Q: The target is a DUF3558 domain-containing protein from an unclassified Streptomyces, possibly just one domain of it: MLGGAVVVLGMGAGGWYLYAGDDGYRMDGAVCQEPGLPAVTRTVGDLRLDDGPEERPDSGTGQHTCTYSALTGTGDAVKDVSVVVRIRIRQEGAAQDSGGLMAPPESRRVPVDGVGEKAYTVSAFGNGYQGLVVLDRNAAVTVEVTGRTVQGSLDLSTARPAMIDDARGLLAALEG
The starting design is a 63-residue minibinder: SEIEEEDDKLMPELLIEHRKANVKMSKAIFEGDEENYEKFKAIKESSAKKLKEVFEKREKRRQ

This is the structural model for those sequences.
Amino acid sequence: MLGGAVVVLGMGAGGWYLYAGDDGYRMDGAVCQEPGLPAVTRTVGDLRLDDGPEERPDSGTGQHTCTYSALTGTGDAVKDVSVVVRIRIRQEGAAQDSGGLMAPPESRRVPVDGVGEKAYTVSAFGNGYQGLVVLDRNAAVTVEVTGRTVQGSLDLSTARPAMIDDARGLLAALEG
Amino acid sequence: SEIEEEDDKLMPELLIEHRKANVKMSKAIFEGDEENYEKFKAIKESSAKKLKEVFEKREKRRQ
Repeated sequence: MLGGAVVVLGMGAGGWYLYAGDDGYRMDGAVCQEPGLPAVTRTVGDLRLDDGPEERPDSGTGQHTCTYSALTGTGDAVKDVSVVVRIRIRQEGAAQDSGGLMAPPESRRVPVDGVGEKAYTVSAFGNGYQGLVVLDRNAAVTVEVTGRTVQGSLDLSTARPAMIDDARGLLAALEG
Repeated sequence: SEIEEEDDKLMPELLIEHRKANVKMSKAIFEGDEENYEKFKAIKESSAKKLKEVFEKREKRRQ
């Protein structure tokens, strides 16, 4: 696979040649956008970027973590939603499931088609936690959405399609 | 009332505390840090309990 017009500009000569010979994602440093996660935002409320990119250097990989939140409503109707996005790019080799979802272990993983080479969701705490893991080529993307009201956990099962849409957009941006 | 105004300030603060604990629990899971996982789980549970107490006290006053 070669560098087309999409790859050419903004990377410099070294990135140009590396990408042209390898069909992988690259971390370009423009992660943790604000506004970000447009589909999740439409579902849960206007997300603010609270923290990130938080880098975690790793041999042969790069990882960035973004933390967003939306605090909406007043009085008894106040609710809070938190979104954590992790993006890990390996310089060589296929992405690995790095774990890191808060939810209980593997028995609750539900496979998802149509995003990346492998993907799954995890739900916990009465749907108040929704996790998505996407593995595609050398990239691993995780999205974790957690929500709560004053009375208890917020049912976030309707956020799963939005999480998938936004993960798709994140992968597209990484090709960039 | 002054009590309702204090509750209206406290509830968002407790939700934020609960959120921060959740984020730190997620980090602890990702890093395999059992000690911090249990620490922030306890903070998450304490803030949830306080939220429930504030809500129930508020409902009782409205009856």
How does it sit?

A: Its first helix lies across the target's strands. Binder Arg19 forms salt bridges with target Asp50 and Asp80, Ser26 hydrogen-bonds to target Arg86 and Glu144, and Leu15 and Phe30 pack on either side. From the second helix, Leu51 rests on target Arg148 and Val150, while Arg58 and Arg62 pair with target Asp76. All structures and outcomes here are computed, not measured.

Q: What would you anticipate from asparagine in place of Asp8 and glutamate in place of Lys49 in the binder?

A: A predicted improvement, so both carry forward. Position 8 only grazes target Gly75 either way, and position 49 has no lasting contact, so the contacts leave the gain unexplained.

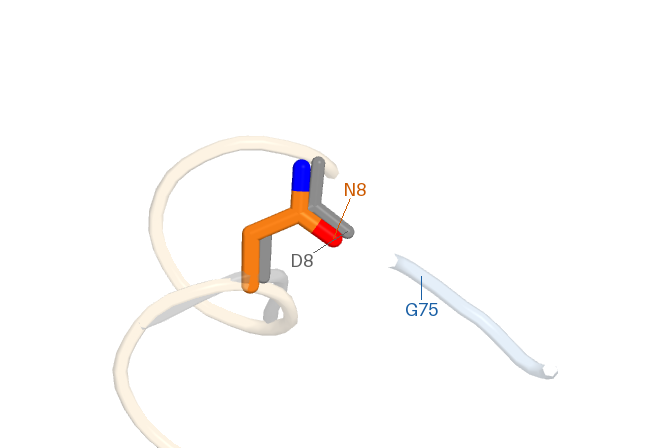
Asparagine in place of Asp8 near target Gly75, with the old side chain gray, the new one orange and target residues blue. Only one of the repeated predictions is pictured each time, with dashes for its possible hydrogen bonds; the text counts only contacts that most of the models share.

Q: Would binding be better or worse with alanine in place of Ile29?

A: Much worse, apparently, with no reliable placement predicted. Ile29 has no steady target contact in the running best, so the cause is unclear.

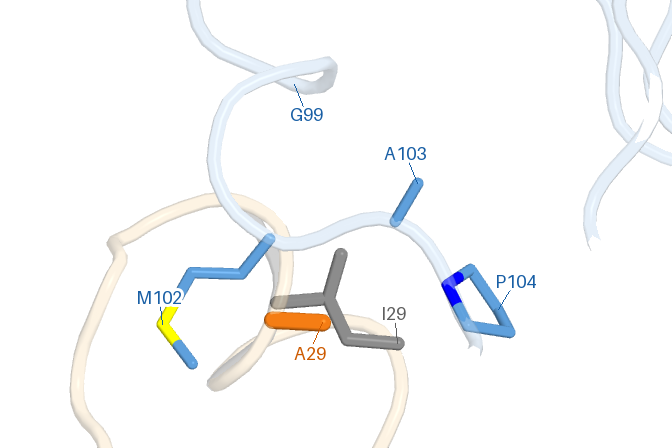
Alanine in place of Ile29, overlaid on the earlier pose near target Met102.

Q: Does glutamine in place of Leu51 improve binding?

A: No, predicted binding declines sharply, and the pose becomes uncertain. Leucine packs against target Arg148 and Val150, a patch that probably suits a hydrocarbon better than a polar amide.

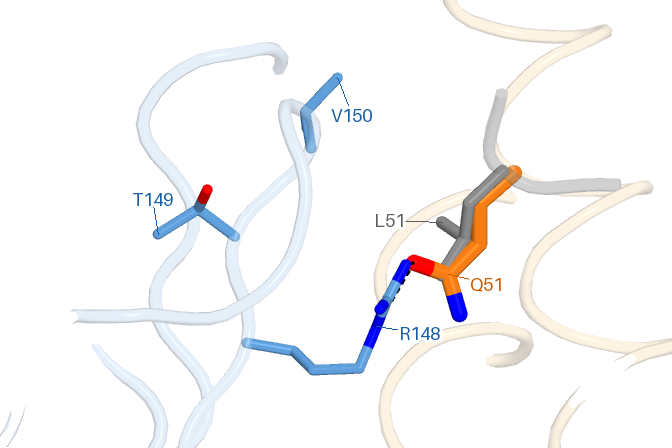
Glutamine in place of Leu51, near target Arg148 and Val150.

Q: Is aspartate in place of His18 a help or a hindrance?

A: A major hindrance, as modelled. Aspartate trades histidine's packing on target Arg148 for a salt bridge, and binder Leu51 loses target Val150. The charge pair seemingly cannot repay the lost packing.

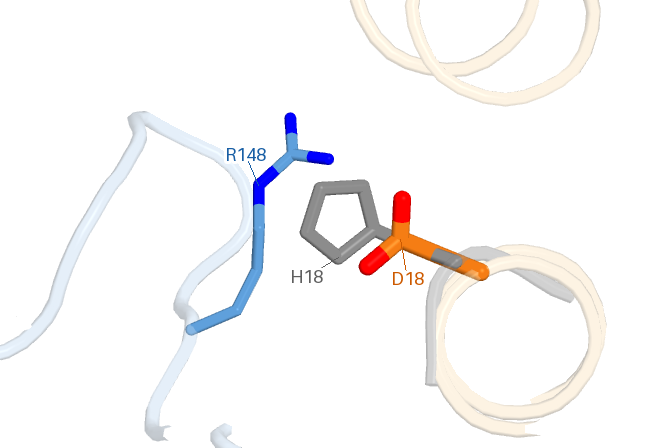
Aspartate in place of His18, beside target Arg148.

Q: True or false: isoleucine in place of Phe30 changes binding very little.

A: False; predicted binding deteriorates greatly, with no dependable pose. The flat ring lies against target Gln63 and Arg86, which a branched side chain may cover poorly.

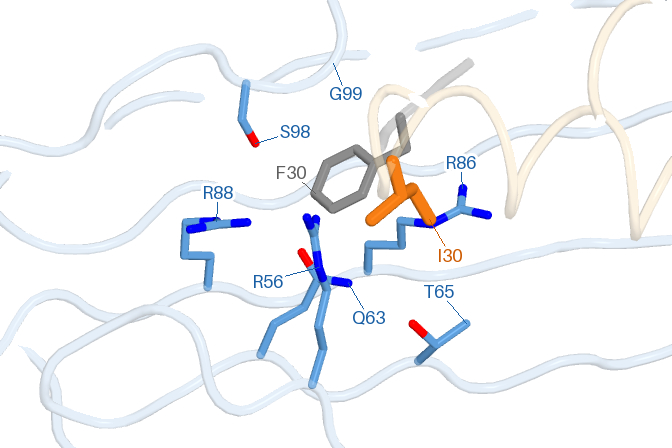
Isoleucine in place of Phe30, overlaid on the earlier pose near target Gln63 and Arg86.

Q: How does glutamate in place of Ala48 stack up against the running best?

A: Ahead in the predictions, and it is kept. Alanine hardly reaches target Arg148, whereas glutamate packs against it, and binder Phe30 gains target Arg88. Length and opposite charge plausibly help, though no salt bridge appears.

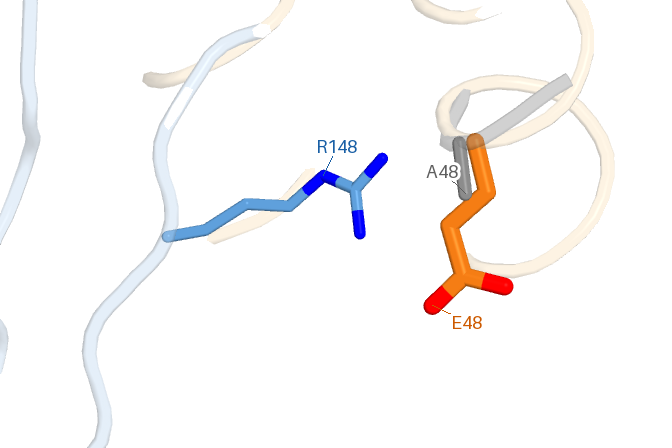
Glutamate in place of Ala48, beside target Arg148.

Q: What would you expect from lysine in place of Arg19, leucine in place of Val23 and histidine in place of Glu48?

A: A steep predicted decline, without a trustworthy pose. Lysine may not reproduce arginine's network with target Asp50, Asp80 and Ser69. But Val23's packing on target Thr67 and Val84 and Glu48's on target Arg148 are also at stake, so the cause is unresolved.

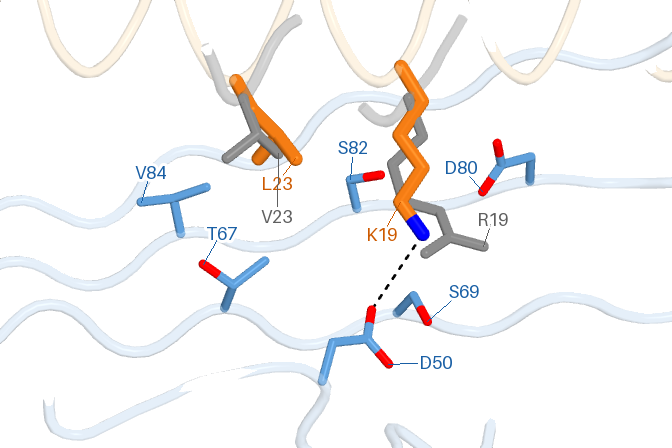
Lysine in place of Arg19 and leucine in place of Val23, near target Asp50, Thr67 and Asp80.

Q: Better or worse with methionine in place of Leu15, tryptophan in place of His18 and tyrosine in place of Phe55?

A: Far worse, as computed. Methionine keeps leucine's partners, tryptophan adds target Thr146 and Gly147, and tyrosine adds target Asp76. Binder Glu48 gains a salt bridge to target Arg148, but Leu51 loses target Val150. More contact need not mean a better fit.

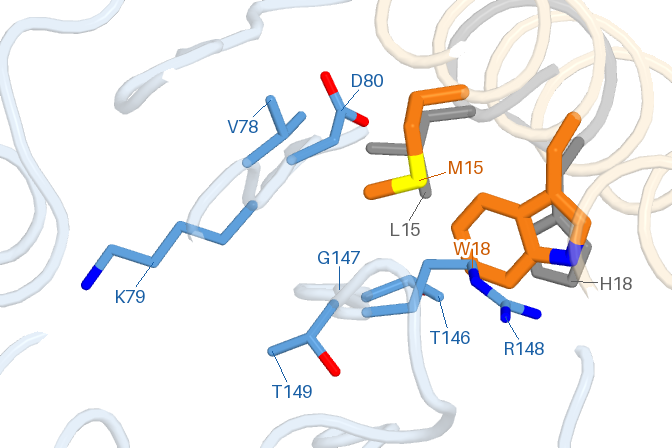
Methionine in place of Leu15 and tryptophan in place of His18, near target Val78, Thr146 and Arg148.

Q: Is binding improved by lysine in place of Arg58?

A: No, it is predicted to fall substantially. Both form a salt bridge with target Asp76, so the contacts offer no explanation; arginine's broader hydrogen-bonding group may matter.

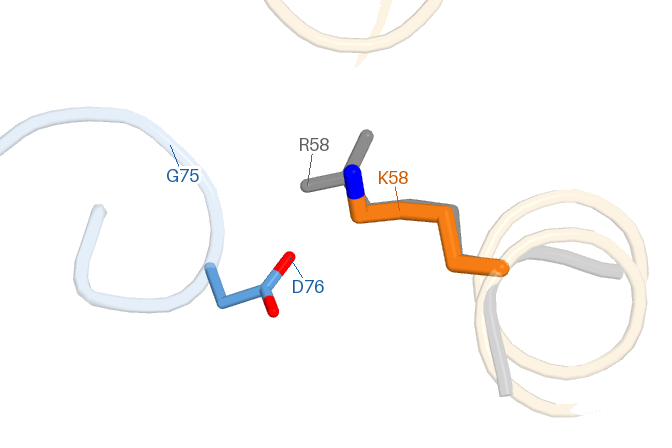
Lysine in place of Arg58, near target Gly75 and Asp76.

Q: What is your verdict on alanine in place of Ile29 together with lysine in place of Arg58?

A: A large predicted hindrance, as each is separately. Alanine keeps the packing on target Met102 that isoleucine now shows and adds a backbone hydrogen bond to target Leu101, while lysine still pairs with target Asp76. These contacts do not account for the drop.

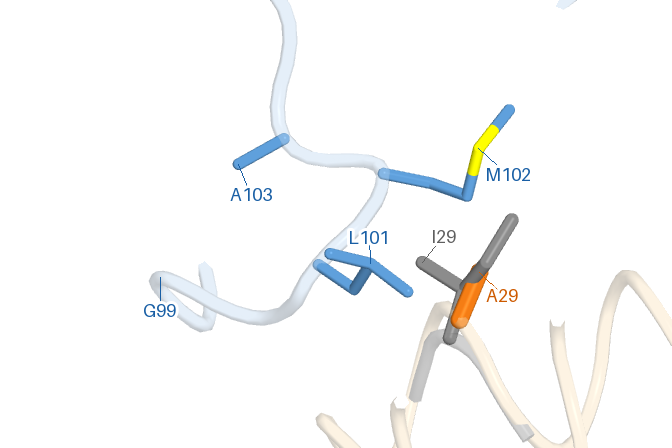
Alanine in place of Ile29, near target Leu101 and Met102.

Q: True or false: serine in place of Met11, alanine in place of Ile29 and alanine in place of Ser47 make little difference.

A: False; modelled binding improves, and all three are kept. Position 11 loosens against target Gly75 and Val150, position 29 loosens against target Met102, and position 47 still has no steady contact. Meanwhile binder Asn22, Tyr37 and Lys44 gain target Thr146, Met102 and Phe125, respectively. Smaller side chains may let the helices resettle, but no single substitution earns the credit, and Ala29's effect seems to depend on context.

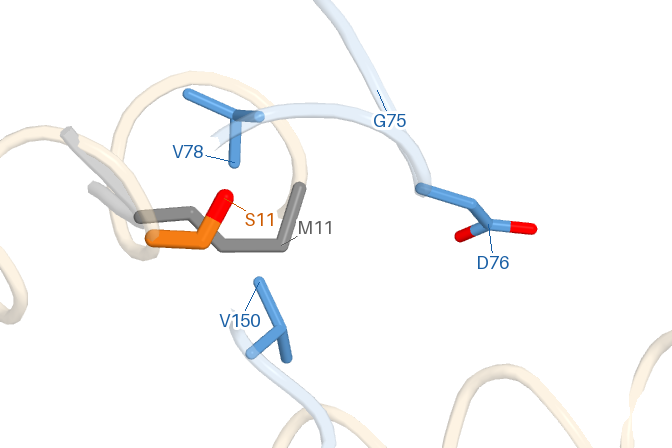
Serine in place of Met11, near target Gly75 and Val150.

Q: Where do glycine in place of Arg58 and tyrosine in place of Arg62 leave the design?

A: Far behind in the predictions, with no settled pose. Neither can replace the arginines' salt bridges to target Asp76. Arg58's hydrogen bond to the target Gly75 backbone also goes, and glycine may weaken the helix.

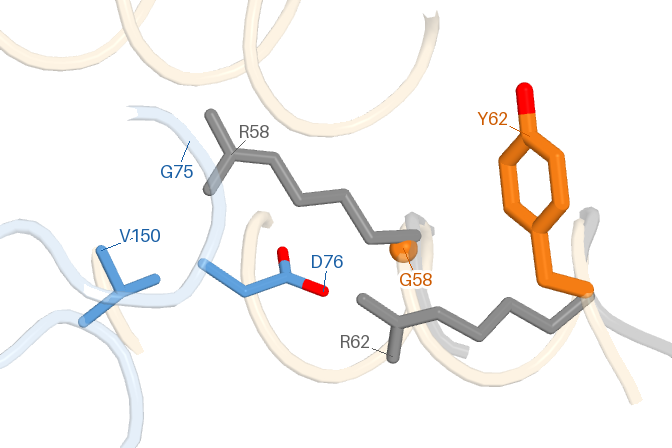
Glycine in place of Arg58 and tyrosine in place of Arg62, overlaid on the earlier pose near target Asp76.

Q: What would you anticipate from isoleucine in place of Pro12?

A: A predicted improvement, which carries forward. Either residue merely brushes target Leu71 and Val78, but nearby packing shifts: binder Ser11 and Leu15 gain target Val150 as Leu51 loses it, and Leu15 swaps target Lys79 for Asp80. Binder Ile16 also leaves target Leu71. Removing proline plausibly makes the helix more regular.

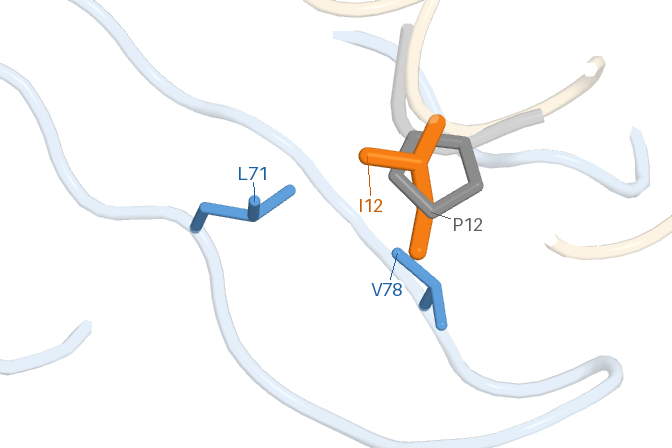
Isoleucine in place of Pro12, near target Leu71 and Val78.

Q: Better or worse with phenylalanine in place of Ala29, tryptophan in place of Phe30 and aspartate in place of Glu31?

A: Much worse, by prediction. Phe29 packs on target Met102 and Asp31 forms a salt bridge with target Arg56, but position 30 loses target Gln63 and its backbone hydrogen bond to target Gly100. Binder Asn22 also leaves target Met102. The added bulk may displace the helix.

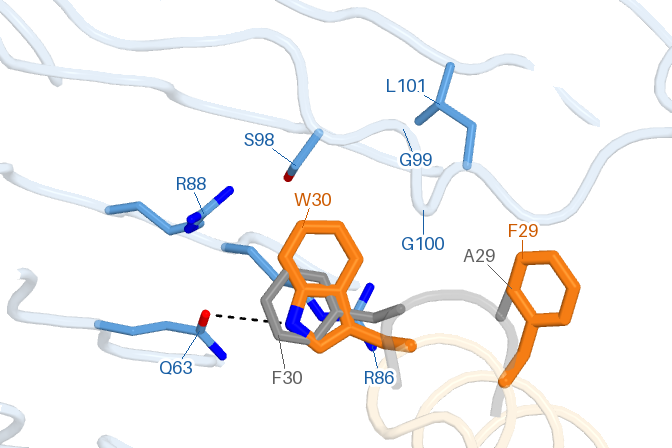
Tryptophan in place of Phe30 and phenylalanine in place of Ala29, near target Gln63, Arg86 and Gly100.

Q: Do methionine in place of Ser26 and histidine in place of Ala29 improve binding?

A: No, computed binding declines. Methionine reaches target Tyr129 and Thr146 but forfeits serine's hydrogen bonds to target Arg86 and Glu144. Histidine packs on target Met102, while binder Leu15 loses much of its packing. The missing hydroxyl is a plausible cause, though not isolated here.

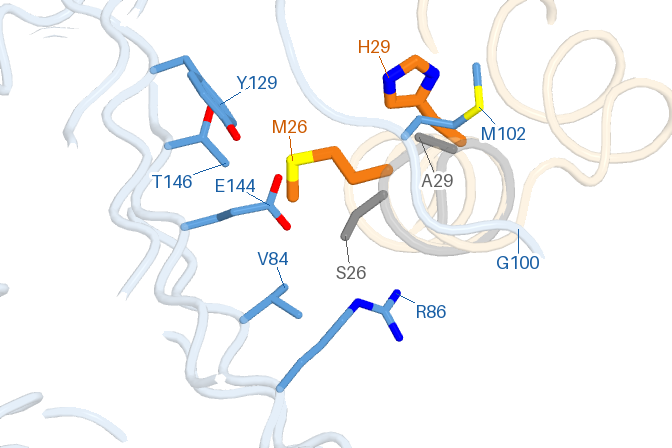
Methionine in place of Ser26 and histidine in place of Ala29, near target Arg86, Met102 and Glu144.

Q: Is leucine in place of Ser26 a help or a hindrance?

A: A severe predicted hindrance. Leucine touches target Tyr129 but gives up the same hydrogen bonds and the packing on target Met102. Binder Asn22 loses packing too, though it gains a hydrogen bond to target Thr146. This charged spot appears to want a small polar residue.

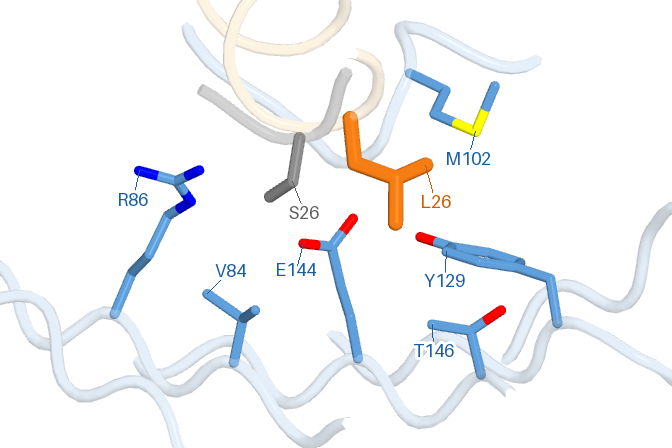
Leucine in place of Ser26, near target Arg86, Tyr129 and Glu144.

Q: True or false: leucine in place of Arg19 changes little.

A: False; expected binding drops sharply, and the pose is unreliable. Leucine can neither pair with target Asp50 and Asp80 nor hydrogen-bond to target Ser69, probably leaving that acidic patch unsatisfied.

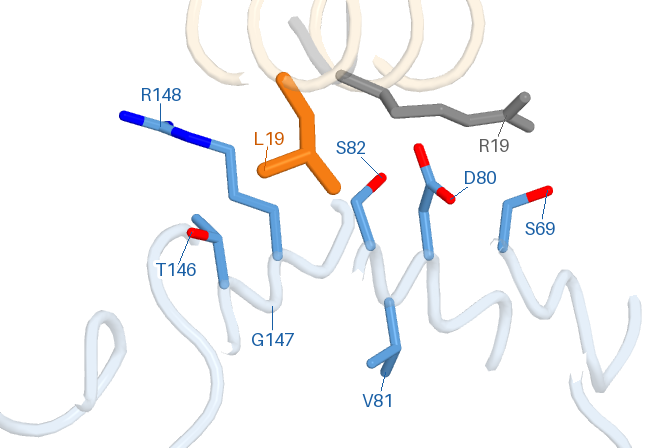
Leucine in place of Arg19, near target Ser69 and Asp80.

Q: How do histidine in place of Leu15, glutamate in place of Val23 and phenylalanine in place of Leu51 compare?

A: Far behind, as modelled, with no convincing placement. Both leucines pack on target Arg148, and Val23 on target Thr67. Added polarity or bulk could spoil these fits, but the effects cannot be separated.

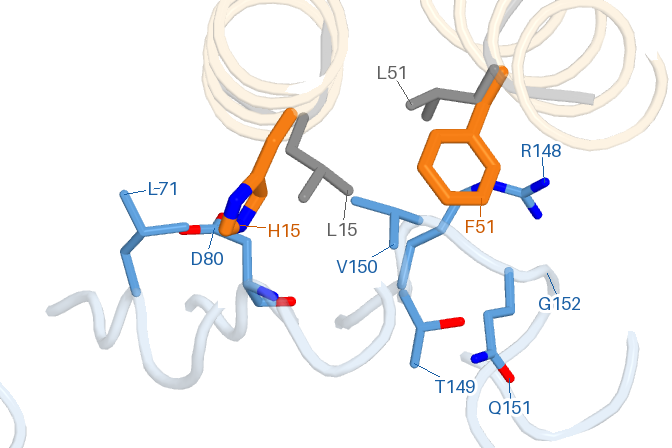
Histidine in place of Leu15 and phenylalanine in place of Leu51, overlaid on the earlier pose near target Arg148 and Val150.

Q: What would you expect from aspartate in place of Asn8, phenylalanine in place of Ala29 and tyrosine in place of Phe30?

A: A predicted decline. Position 8 still only skims target Gly75, and Phe29 packs on target Leu101 and Met102. Tyrosine hydrogen-bonds to target Gln63 and Arg88, but the backbone bond to target Gly100 disappears. Binder Ser11 and Leu15 lose target Val150, and Asn22 loses target Met102, perhaps outweighing the gains.

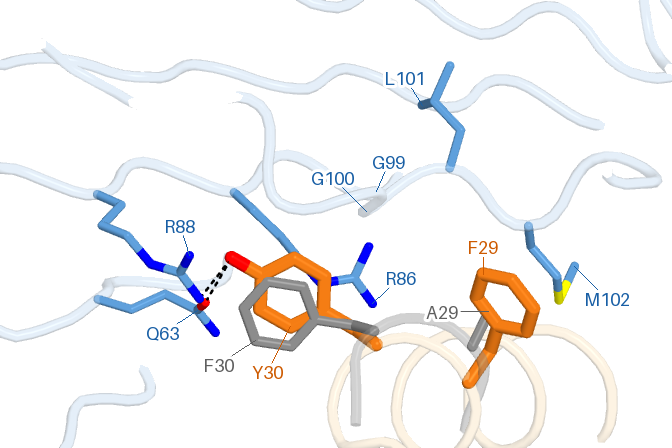
Tyrosine in place of Phe30 and phenylalanine in place of Ala29, near target Gln63, Arg88 and Met102.

Q: Which design is best overall?

A: The variant that adds Ile12 to Asn8, Ser11, Ala29, Ala47, Glu48 and Glu49. It is predicted to bind far better than the start, with a confidently modelled interface: SEIEEEDNKLSIELLIEHRKANVKMSKAAFEGDEENYEKFKAIKESAEEKLKEVFEKREKRRQ

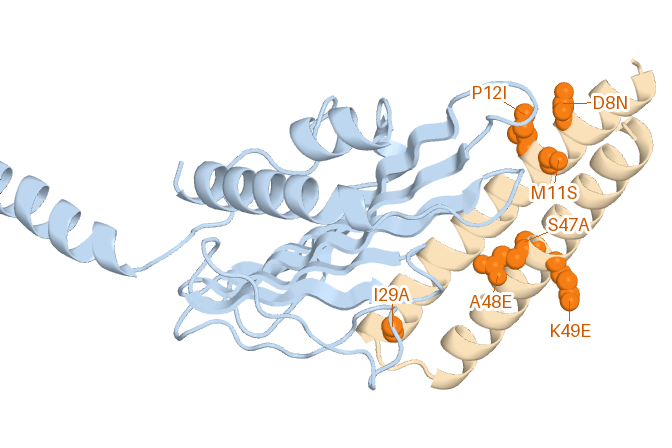
The final complex, target pale blue and binder pale orange, with side chains that differ from the start as orange spheres.

Q: What does this target want from a binder?

A: The predictions favor arginine at binder position 19 for target Asp50 and Asp80, serine at 26 for target Arg86 and Glu144, and phenylalanine at 30 against target Gln63 and Arg86. Around target Arg148, they favor Leu51, His18 and Glu48, along with Leu15, although that leucine is only ever replaced in combinations. Target Asp76 is best met by Arg58, with Arg62 alongside, and position 12 does better as isoleucine than proline.

They disfavor large hydrophobic residues at 26, a polar amide at 51, lysine at 58 and losing arginine at 19. Rings at 29 appear only in poorer combinations. Above all, they argue against trading established packing and hydrogen bonds for extra bulk or a new salt bridge.